The target is an esterase from Bacteroidota, possibly a single domain of it.

Target sequence: MNALCQNTLVSHLGIKVTHLAEGEVLATMPVDDRTRQPMGFLHGGASLAFAETVASIGSLLITDLEAYDIFGTQVSGNHLRSVRSGEVYARASLLHKGRSSHLWDCTISDPRGKLIASIRVVITIVKKR

Starting antibody Fv, numbered sequentially along each chain: VH: EVQLVESGGGLVQPGGSLRLSCAASGFTLSKYNMSWVRQAPGKGLEWVATIKSSDGKTYYLDSVKGRFTISRDSSKNTLYLQMNSLRAEDTAVYYCAPLDLTTEDYWGQGTLVTVSS VL: DIQMTQSPSSLSASVGDRVTITCKASQNIVILLAWYQQKPGKAPKTLIYLAMFEQTGVPSRFSGSGSGTDFTLTISSLQPEDFATYFCLQMFSSRYTFGQGTKVEIK

Computed backbone of the complex, before any changes:
């Protein structure tokens, strides 16, 4: 899956990147009708999509896109607290920059810094033909 | 506070040479893709050259390739542009800036280069 | 090299108007595009990076959109301090290219 598909989801979920540097990305996502599950809490799937999006943007910055494509290939997380409204905050930190993959650690927190989810993302780096 | 200060501009005849400097303080210049951008009087912005932080490779606008050399000195935290075989169309204000898609947004005030007989 | 074509070259608008500036790339540049504002006698400053994300301190009336080849900078309600020239820059290629600029005048 090309990182361009993540760009469309970025708009749809209301994701905003607030800091972008090598190996670190900070972002926000609203908790509203776009991201809630039926019981009124932030959907765990929205949290996973948020983390993958933020990690993919981080990998965009550090990849030569003239020569390589990037794809989110694994997203695994633990959902630790529920939240009903407001915004959540993602911090993606690069743990490993390999030749064929990047490993990102993504934490999602509420405005008070309480951990909502802990997520790992693998971005695969593939040479273009 | 972050500051970029360009210097070394001036009046020079066609065929002459100048060396521009961009002294950085408040951040480590070698961590960013550093660029020179120029603006002729009353004209738009034109990218001139970049040196990549990752591998030190350099890239140039076609019209300056072979005449201009971008370099940096990490011990002095300074970016350079050596300009040789200057032409009238090189007349511009020259800026240095970290153009690398990060959220760092620092530009110097520019230094004027005038190439005239 | 990648050519960046801005439209329009200049415009005049009233305070409160919605202003749209476009930038078209000669090939797919994904989202590796930034928008800059330059006021007379000043160095440029970043408004938008990666086509859509506002730089710190940029008023919320500025927004960016687009991907691939077609990009838009929108000022939702023009203010007197928005009198400036606007440039797009592609950084997809290692040989960067600015658009030719759009001068915005307020009447």
């Amino acid at each position: 899956m090309n990182a361009l598909c993540q760009n469309t989801l970025v708009s749809h979920l209301g994701i905003k990147v607030t800091h972008l540097a090598e190996g670190e990305v900070l972002a926000t996502m609203p908790v509203d009708d776009r991201t809630r599950q039926p019981m009124g809490f932030l959907h765990g799937g929205a949290s996973l999509a948020f983390a993958e999006t933020v990690a993919s943007i981080g990998s965009l910055l550090i990849t030569d896109l003239e020569a390589y494509d990037i794809f989110g290939t694994q997203v695994s997380g633990n959902h630790l607290r529920s939240v009903r409204s407001g915004e959540v905050y993602a911090r993606a930190s690069l743990l490993h920059k390999g030749r064929s993959s990047h490993l990102w650690d993504c934490t999602i927190s509420d405005p008070r810094g309480k951990l909502i989810a802990s997520i790992r993302v693998v971005i695969t780096i593939v040479k273009k033909r | 506070e972050v500051q970029l200060v360009e210097s070394g501009g001036g009046l020079v005849q066609p065929g002459g040479s100048l060396r521009l400097s961009c002294a950085a303080s408040g951040f480590t210049l070698s961590k960013y893709n550093m660029s020179w951008v120029r603006q002729a009087p009353g004209k738009g912005l034109e990218w001139v050259a970049t040196i990549k932080s990752s591998d030190g490779k350099t890239y140039y606008l076609d019209s300056v390739k072979g005449r201009f050399t971008i370099s940096r000195d990490s011990s002095k935290n300074t970016l350079y542009l050596q300009m040789n075989s200057l032409r009238a169309e090189d007349t511009a204000v020259y800026y240095c800036a970290p153009l690398d898609l990060t959220t760092e947004d620092y530009w110097g005030q520019g230094t004027l280069v005038t190439v005239s007989s | 090299d990648i050519q960046m074509t801005q439209s329009p070259s200049s415009l005049s608008a009233s305070v409160g108007d919605r202003v749209t500036i476009t930038c078209k790339a000669s090939q797919n540049i994904v989202i590796l595009l930034a928008w800059y504002q330059q006021k007379p006698g000043k160095a440029p400053k970043t408004l938008i990076y990666l086509a859509m994300f506002e730089q710190t301190g940029v008023p919320s009336r500025f927004s960016g959109s687009g991907s691939g080849t077609d990009f838009t900078l929108t000022i939702s309600s023009l203010q007197p301090e928005d009198f400036a020239t606007y440039f797009c820059l592609q950084m997809f290629s290692s040989r960067y290219t600015f658009g030719q600029g759009t001068k915005v005048e307020i009447k």

The structures here are computed, so read every effect on binding as a prediction and never as a measurement.

We begin by changing light-chain Ile31 to Met, Tyr49 to Phe and Ser93 to Phe. This variant shows improved predicted binding and becomes the working design. Met31, in CDR-L1, keeps the contacts with target Asn7 and Leu60. Framework position 49 gives up a hydrogen bond to the backbone of target Val17 and instead packs against that residue, as well as Leu20. In CDR-L3, Phe93 rests against target Glu66, which serine only grazed. Better nonpolar packing may explain the gain, though no single change can take the credit.

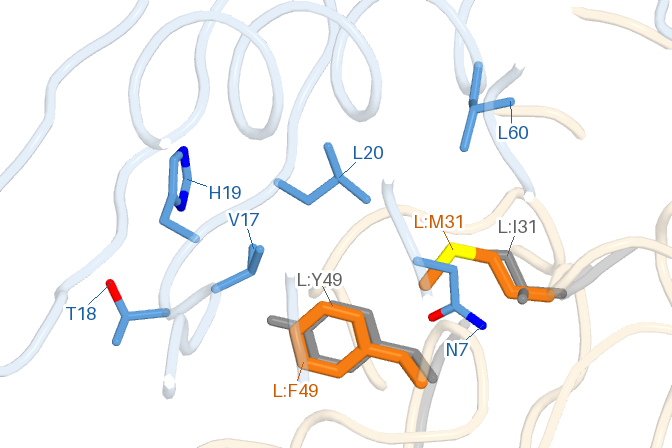
Light-chain Tyr49 to Phe and Ile31 to Met near target Asn7, Val17, Leu20 and Leu60, with old side chains gray, new ones orange and target residues blue. In every panel, a dashed line is a polar contact in that particular model; the discussion ignores those that don't recur across predictions.

Next, change heavy-chain Thr103 to Pro, light-chain Phe49 to Tyr and light-chain Phe93 to Ser. The predicted affinity is much lower. Thr103, in CDR-H3, packs against target His19 and Leu20 and hydrogen-bonds to the Leu20 backbone. Proline, which has no backbone NH, loses that bonding and only brushes the strand. Tyr49 and Ser93 form hydrogen bonds to target Val17 and Glu66, apparently without compensating.

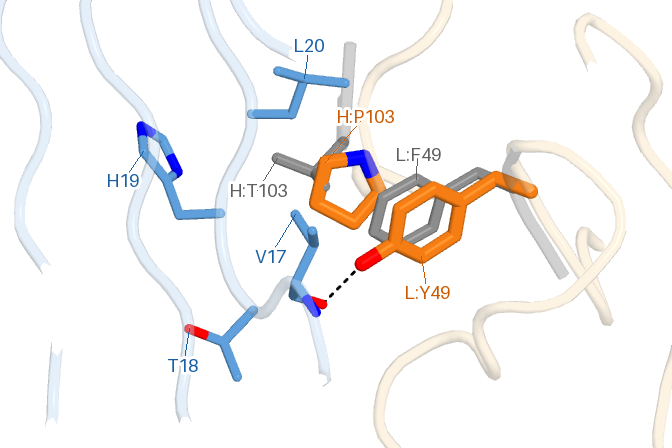
Heavy-chain Thr103 to Pro and light-chain Phe49 to Tyr beside target Val17 to Leu20.

Were the working design to change heavy-chain Thr103 to Phe, light-chain Met31 to Val and light-chain Phe49 to Ile, the expected result would be a large loss of binding. Phe103 makes no stable contact, while the smaller Val31 and Ile49 only skim the target. Being hydrophobic is evidently not enough; shape and reach seem to matter too.

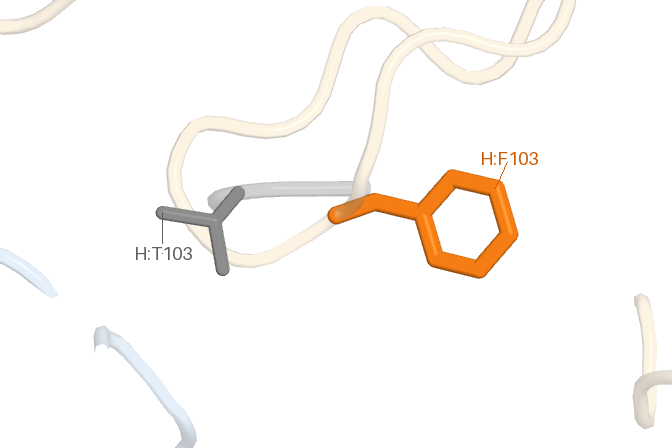
Heavy-chain Thr103 to Phe, with the old binder laid onto the new pose and no target residue near enough to draw.

According to the model, changing light-chain Phe53 to Gln and Phe93 to His decreases binding. Phe53, in CDR-L2, lies against target Val10, Lys16, Val17 and Ile57. Glutamine adds hydrogen bonds to the backbone of Ile15 and Val17 but leaves Val10 and Ile57, while His93 still meets Glu66. Polar bonds may be a poor exchange for covering this largely hydrophobic patch.

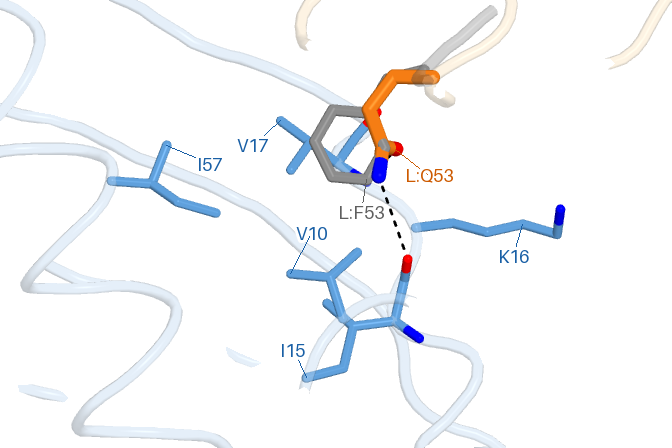
Light-chain Phe53 to Gln among target Val10, Ile15, Lys16, Val17 and Ile57.

With heavy-chain Thr102 changed to Ser and light-chain Phe49 to Leu, the modelled interaction is strongly disfavoured. Thr102 packs against target Ala21 and Leu61, and Phe49 against Val17 and Leu20. Neither replacement holds a contact, suggesting that the lost methyl group and ring were filling useful space.

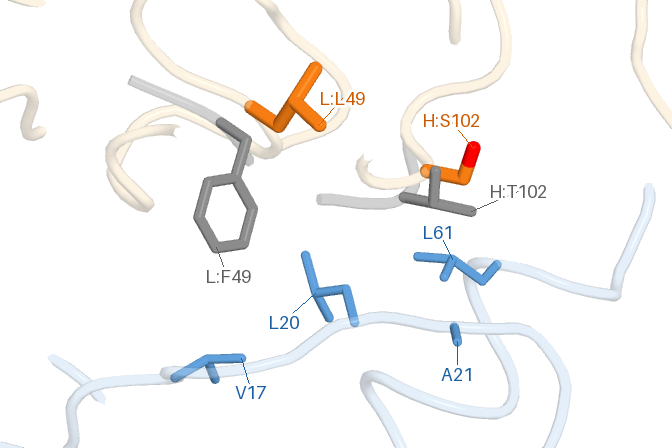
Heavy-chain Thr102 to Ser and light-chain Phe49 to Leu near target Val17, Leu20, Ala21 and Leu61.

The design changing both heavy-chain Thr103 and light-chain Phe49 to Trp shows greatly reduced predicted binding. The complex cannot be modelled reliably, so there are no new contacts to read. Both positions face the target strand around Leu20, where two bulky indoles may not fit.

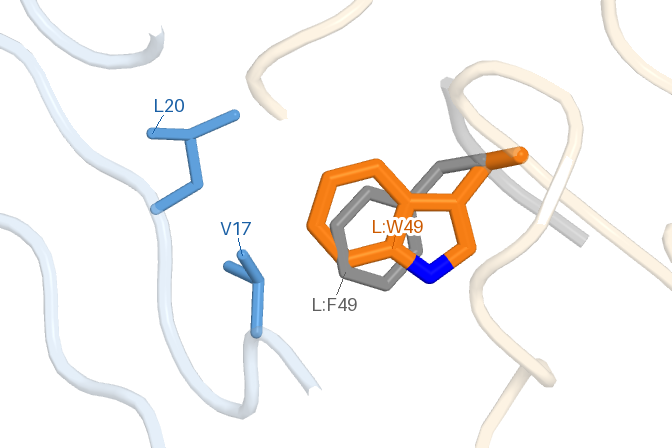
Light-chain Phe49 to Trp with target Val17 and Leu20.

After changing light-chain Met52 and Phe53 both to Arg, the computed affinity is far lower. Met52 normally lies on target Val10 and Ser11, next to the Phe53 patch. The new binding arrangement is uncertain, but burying two positive charges here, near target Lys16, would plausibly be costly.

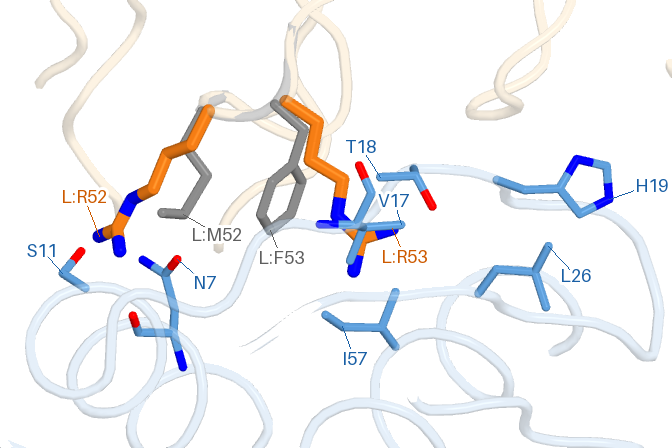
Light-chain Met52 to Arg and Phe53 to Arg, laid onto the earlier pose, near target Asn7, Ser11, Val17 and Ile57.

Changing heavy-chain Thr103 to Val and light-chain Phe49 to Tyr would bring a large predicted loss of binding. No dependable placement emerges. Valine has threonine's shape without its hydroxyl, which hints that polarity helps beside the Leu20 backbone, although Tyr49 may share responsibility.

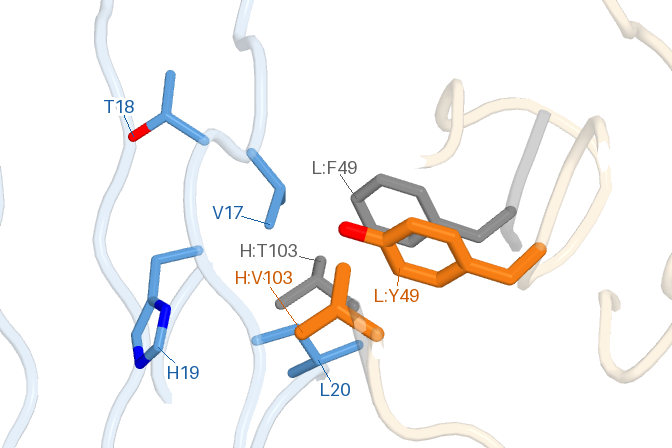
Heavy-chain Thr103 to Val and light-chain Phe49 to Tyr along target Val17 to Leu20.

In the model, changing heavy-chain Leu101 to Ile and light-chain Val30 to Ile increases binding, and this becomes the working design. Leu101 packed only against target Leu61, whereas isoleucine also reaches Leu20 and Leu60. Ile30 settles onto target Leu4, which valine merely brushed. Although light-chain Phe49 loses Leu20, these small adjustments together appear to fit the target's leucines more closely.

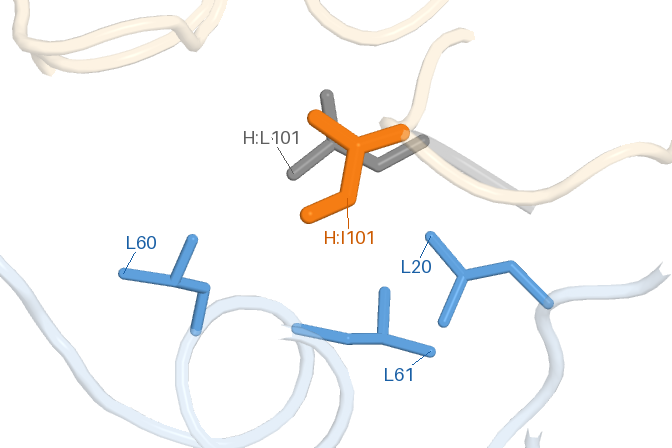
Heavy-chain Leu101 to Ile against target Leu20, Leu60 and Leu61.

With heavy-chain Thr102 changed to Arg, heavy-chain Thr103 to Gly and light-chain Met91 to Leu, the predicted interaction is about the same, so the working design stays. Arg102 packs against target Leu20 as well as Leu61, Gly103 loses threonine's contacts, and position 91 has no lasting contact either way. Arginine's long aliphatic stem may offset the loss. Notice that Thr103 is therefore not indispensable in every setting.

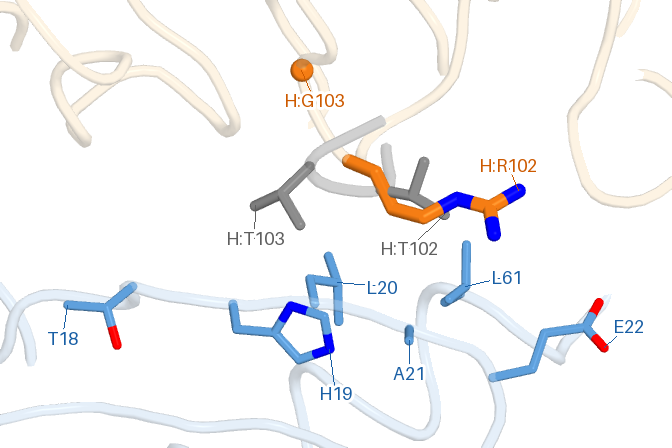
Heavy-chain Thr102 to Arg and Thr103 to Gly near target Thr18 to Glu22 and Leu61.

The design changing light-chain Asn28 to Asp, Leu32 to Phe and Phe92 to Leu shows reduced predicted binding. Asp28 loses a faint contact with target Leu4, and Leu92 stays on Leu65. Phe32 adds target Leu60, but heavy-chain Ile101 and light-chain Met31 both lose it. The larger ring may displace its neighbours.

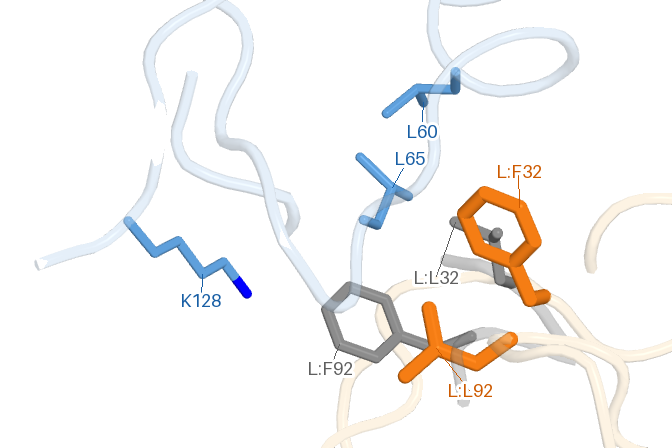
Light-chain Leu32 to Phe and Phe92 to Leu near target Leu60, Leu65 and Lys128.

After changing light-chain Phe53 to Glu, Phe92 to Lys and Ser94 to Ala, the expected affinity is much lower. The model finds no trustworthy complex. Charges replace two rings that covered hydrophobic surface, and alanine lacks the hydroxyl with which Ser94 could bond to target Glu66. Any of these could contribute.

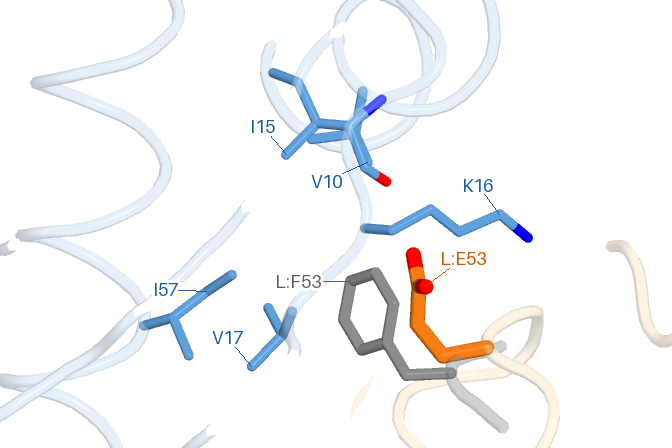
Light-chain Phe53 to Glu with target Val10, Ile15, Lys16, Val17 and Ile57.

Were we to change heavy-chain Thr103 to Asp and light-chain Leu32 to Ile, the prediction would be a loss of binding. Asp103 keeps the bonds to the target Leu20 backbone and adds one to His19, though it no longer packs against Leu20. Ile32 still meets Leu65. The contacts do not clearly explain the drop; desolvating a carboxylate is one possible cost.

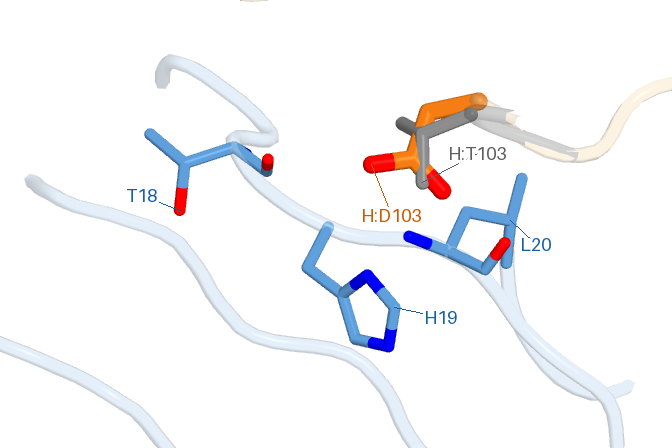
Heavy-chain Thr103 to Asp beside target Thr18, His19 and Leu20.

By the model's account, changing light-chain Met31 to Gln, Phe53 to Val and Phe93 to Tyr sharply decreases binding. The resulting geometry is too uncertain to interpret. Valine is probably too short to span target Val10 to Ile57 as Phe53 does, and glutamine brings a polar group toward Leu60.

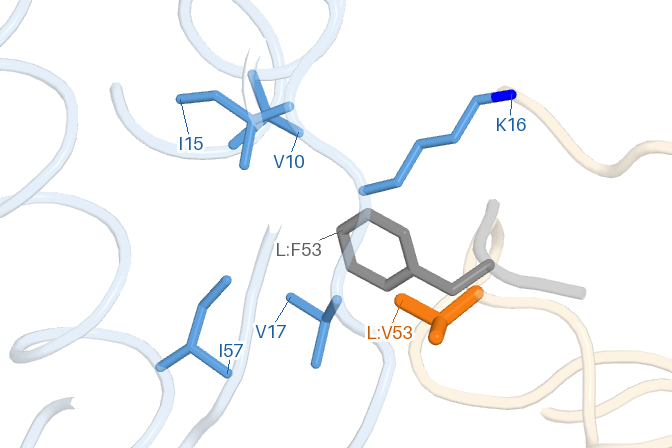
Light-chain Phe53 to Val, laid onto the earlier pose, with target Val10, Lys16, Val17 and Ile57.

With light-chain Ile30 changed to Ser, and Phe49 and Phe92 both to Tyr, the computed interaction is heavily disfavoured. The tyrosines add hydrogen bonds to the backbone of target Val17 and Leu65, and to Lys128. However, Ser30 scarcely reaches Leu4, position 49 stops packing against Val17, and heavy-chain Thr103 loses a bond to Leu20. Again, new hydrogen bonds seem not to repay lost packing.

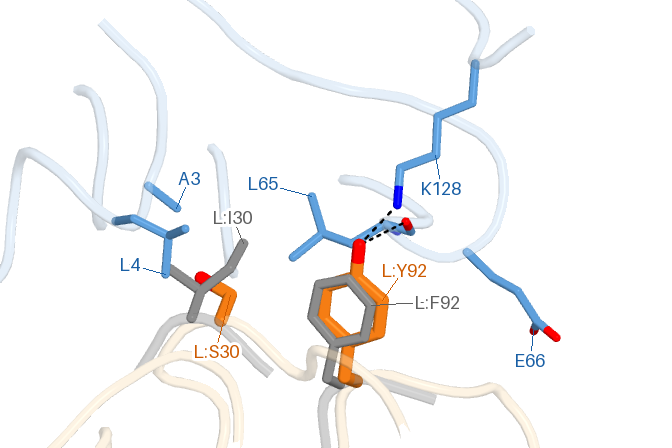
Light-chain Phe92 to Tyr and Ile30 to Ser near target Ala3, Leu4, Leu65, Glu66 and Lys128.

The design changing heavy-chain Ser53 to His and Thr102 to Arg shows essentially unchanged predicted binding and is not carried forward. His53, in CDR-H2, only grazes target Glu22. Arg102 keeps Leu61 and adds Ala21, while light-chain Leu50 loses Leu20, so gains and losses may cancel.

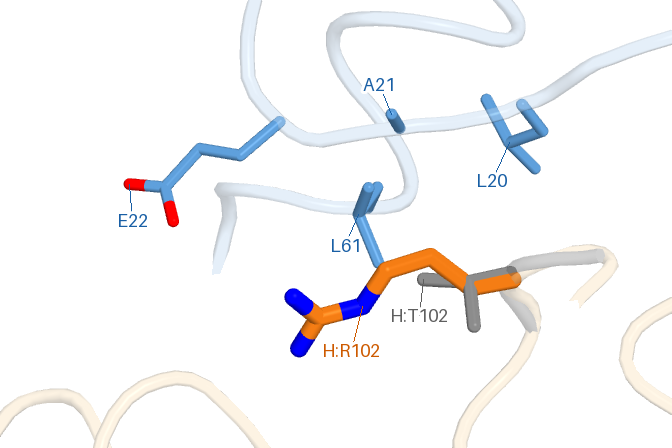
Heavy-chain Thr102 to Arg near target Leu20, Ala21, Glu22 and Leu61.

After changing light-chain Asn28 to Trp and Phe92 to Val, the predicted affinity is lower. Trp28 finds no stable partner, and Val92 only skims target Leu65, where phenylalanine packed. Light-chain Ile30 and Met31 also lose Leu4 and Leu60, suggesting that CDR-L1 has shifted.

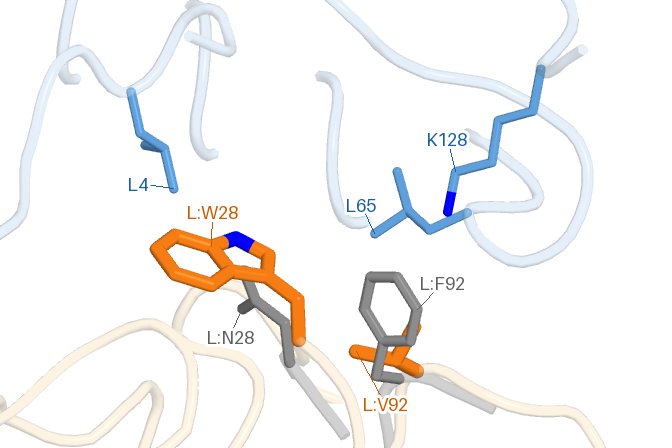
Light-chain Phe92 to Val and Asn28 to Trp near target Leu4, Leu65 and Lys128.

The best design overall carries heavy-chain Leu101 to Ile with light-chain Val30 to Ile, Ile31 to Met, Tyr49 to Phe and Ser93 to Phe. Its predicted binding is far better than the starting antibody's, and its modelled interface is of moderate confidence.

Final sequence: VH: EVQLVESGGGLVQPGGSLRLSCAASGFTLSKYNMSWVRQAPGKGLEWVATIKSSDGKTYYLDSVKGRFTISRDSSKNTLYLQMNSLRAEDTAVYYCAPLDITTEDYWGQGTLVTVSS VL: DIQMTQSPSSLSASVGDRVTITCKASQNIIMLLAWYQQKPGKAPKTLIFLAMFEQTGVPSRFSGSGSGTDFTLTISSLQPEDFATYFCLQMFFSRYTFGQGTKVEIK

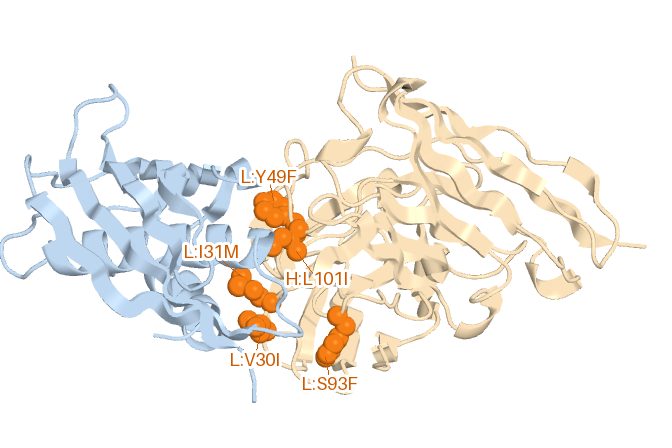
The final complex, with the target pale blue, the binder pale orange and side chains that differ from the start as orange spheres.

What does this target want? The predictions favour closely fitted nonpolar side chains: heavy-chain Ile101 among target Leu20, Leu60 and Leu61, and light-chain Ile30 on Leu4, Met31 on Leu60, Leu32 on Leu65, Leu50 on Leu20 and Met52 on Val10. They favour phenylalanine at light-chain 49 against Val17, 53 across Val10 and Ile57, 92 on Leu65 and 93 beside Glu66.

Polar contacts complete the modelled interface, with heavy-chain Thr103 bonding to the target Leu20 backbone, light-chain Ser94 to Glu66, and light-chain Gly66 and Ser67 to Asn7. Heavy-chain 102 appears to accept threonine or arginine, both of which reach Leu61.

The predictions argue against proline or large rings at heavy-chain 103, charges at light-chain 52 and 53, shrinking the side chains that cover hydrophobic surface, and trading packing for hydrogen bonds. Since the changes came in groups, each single-position preference remains an inference.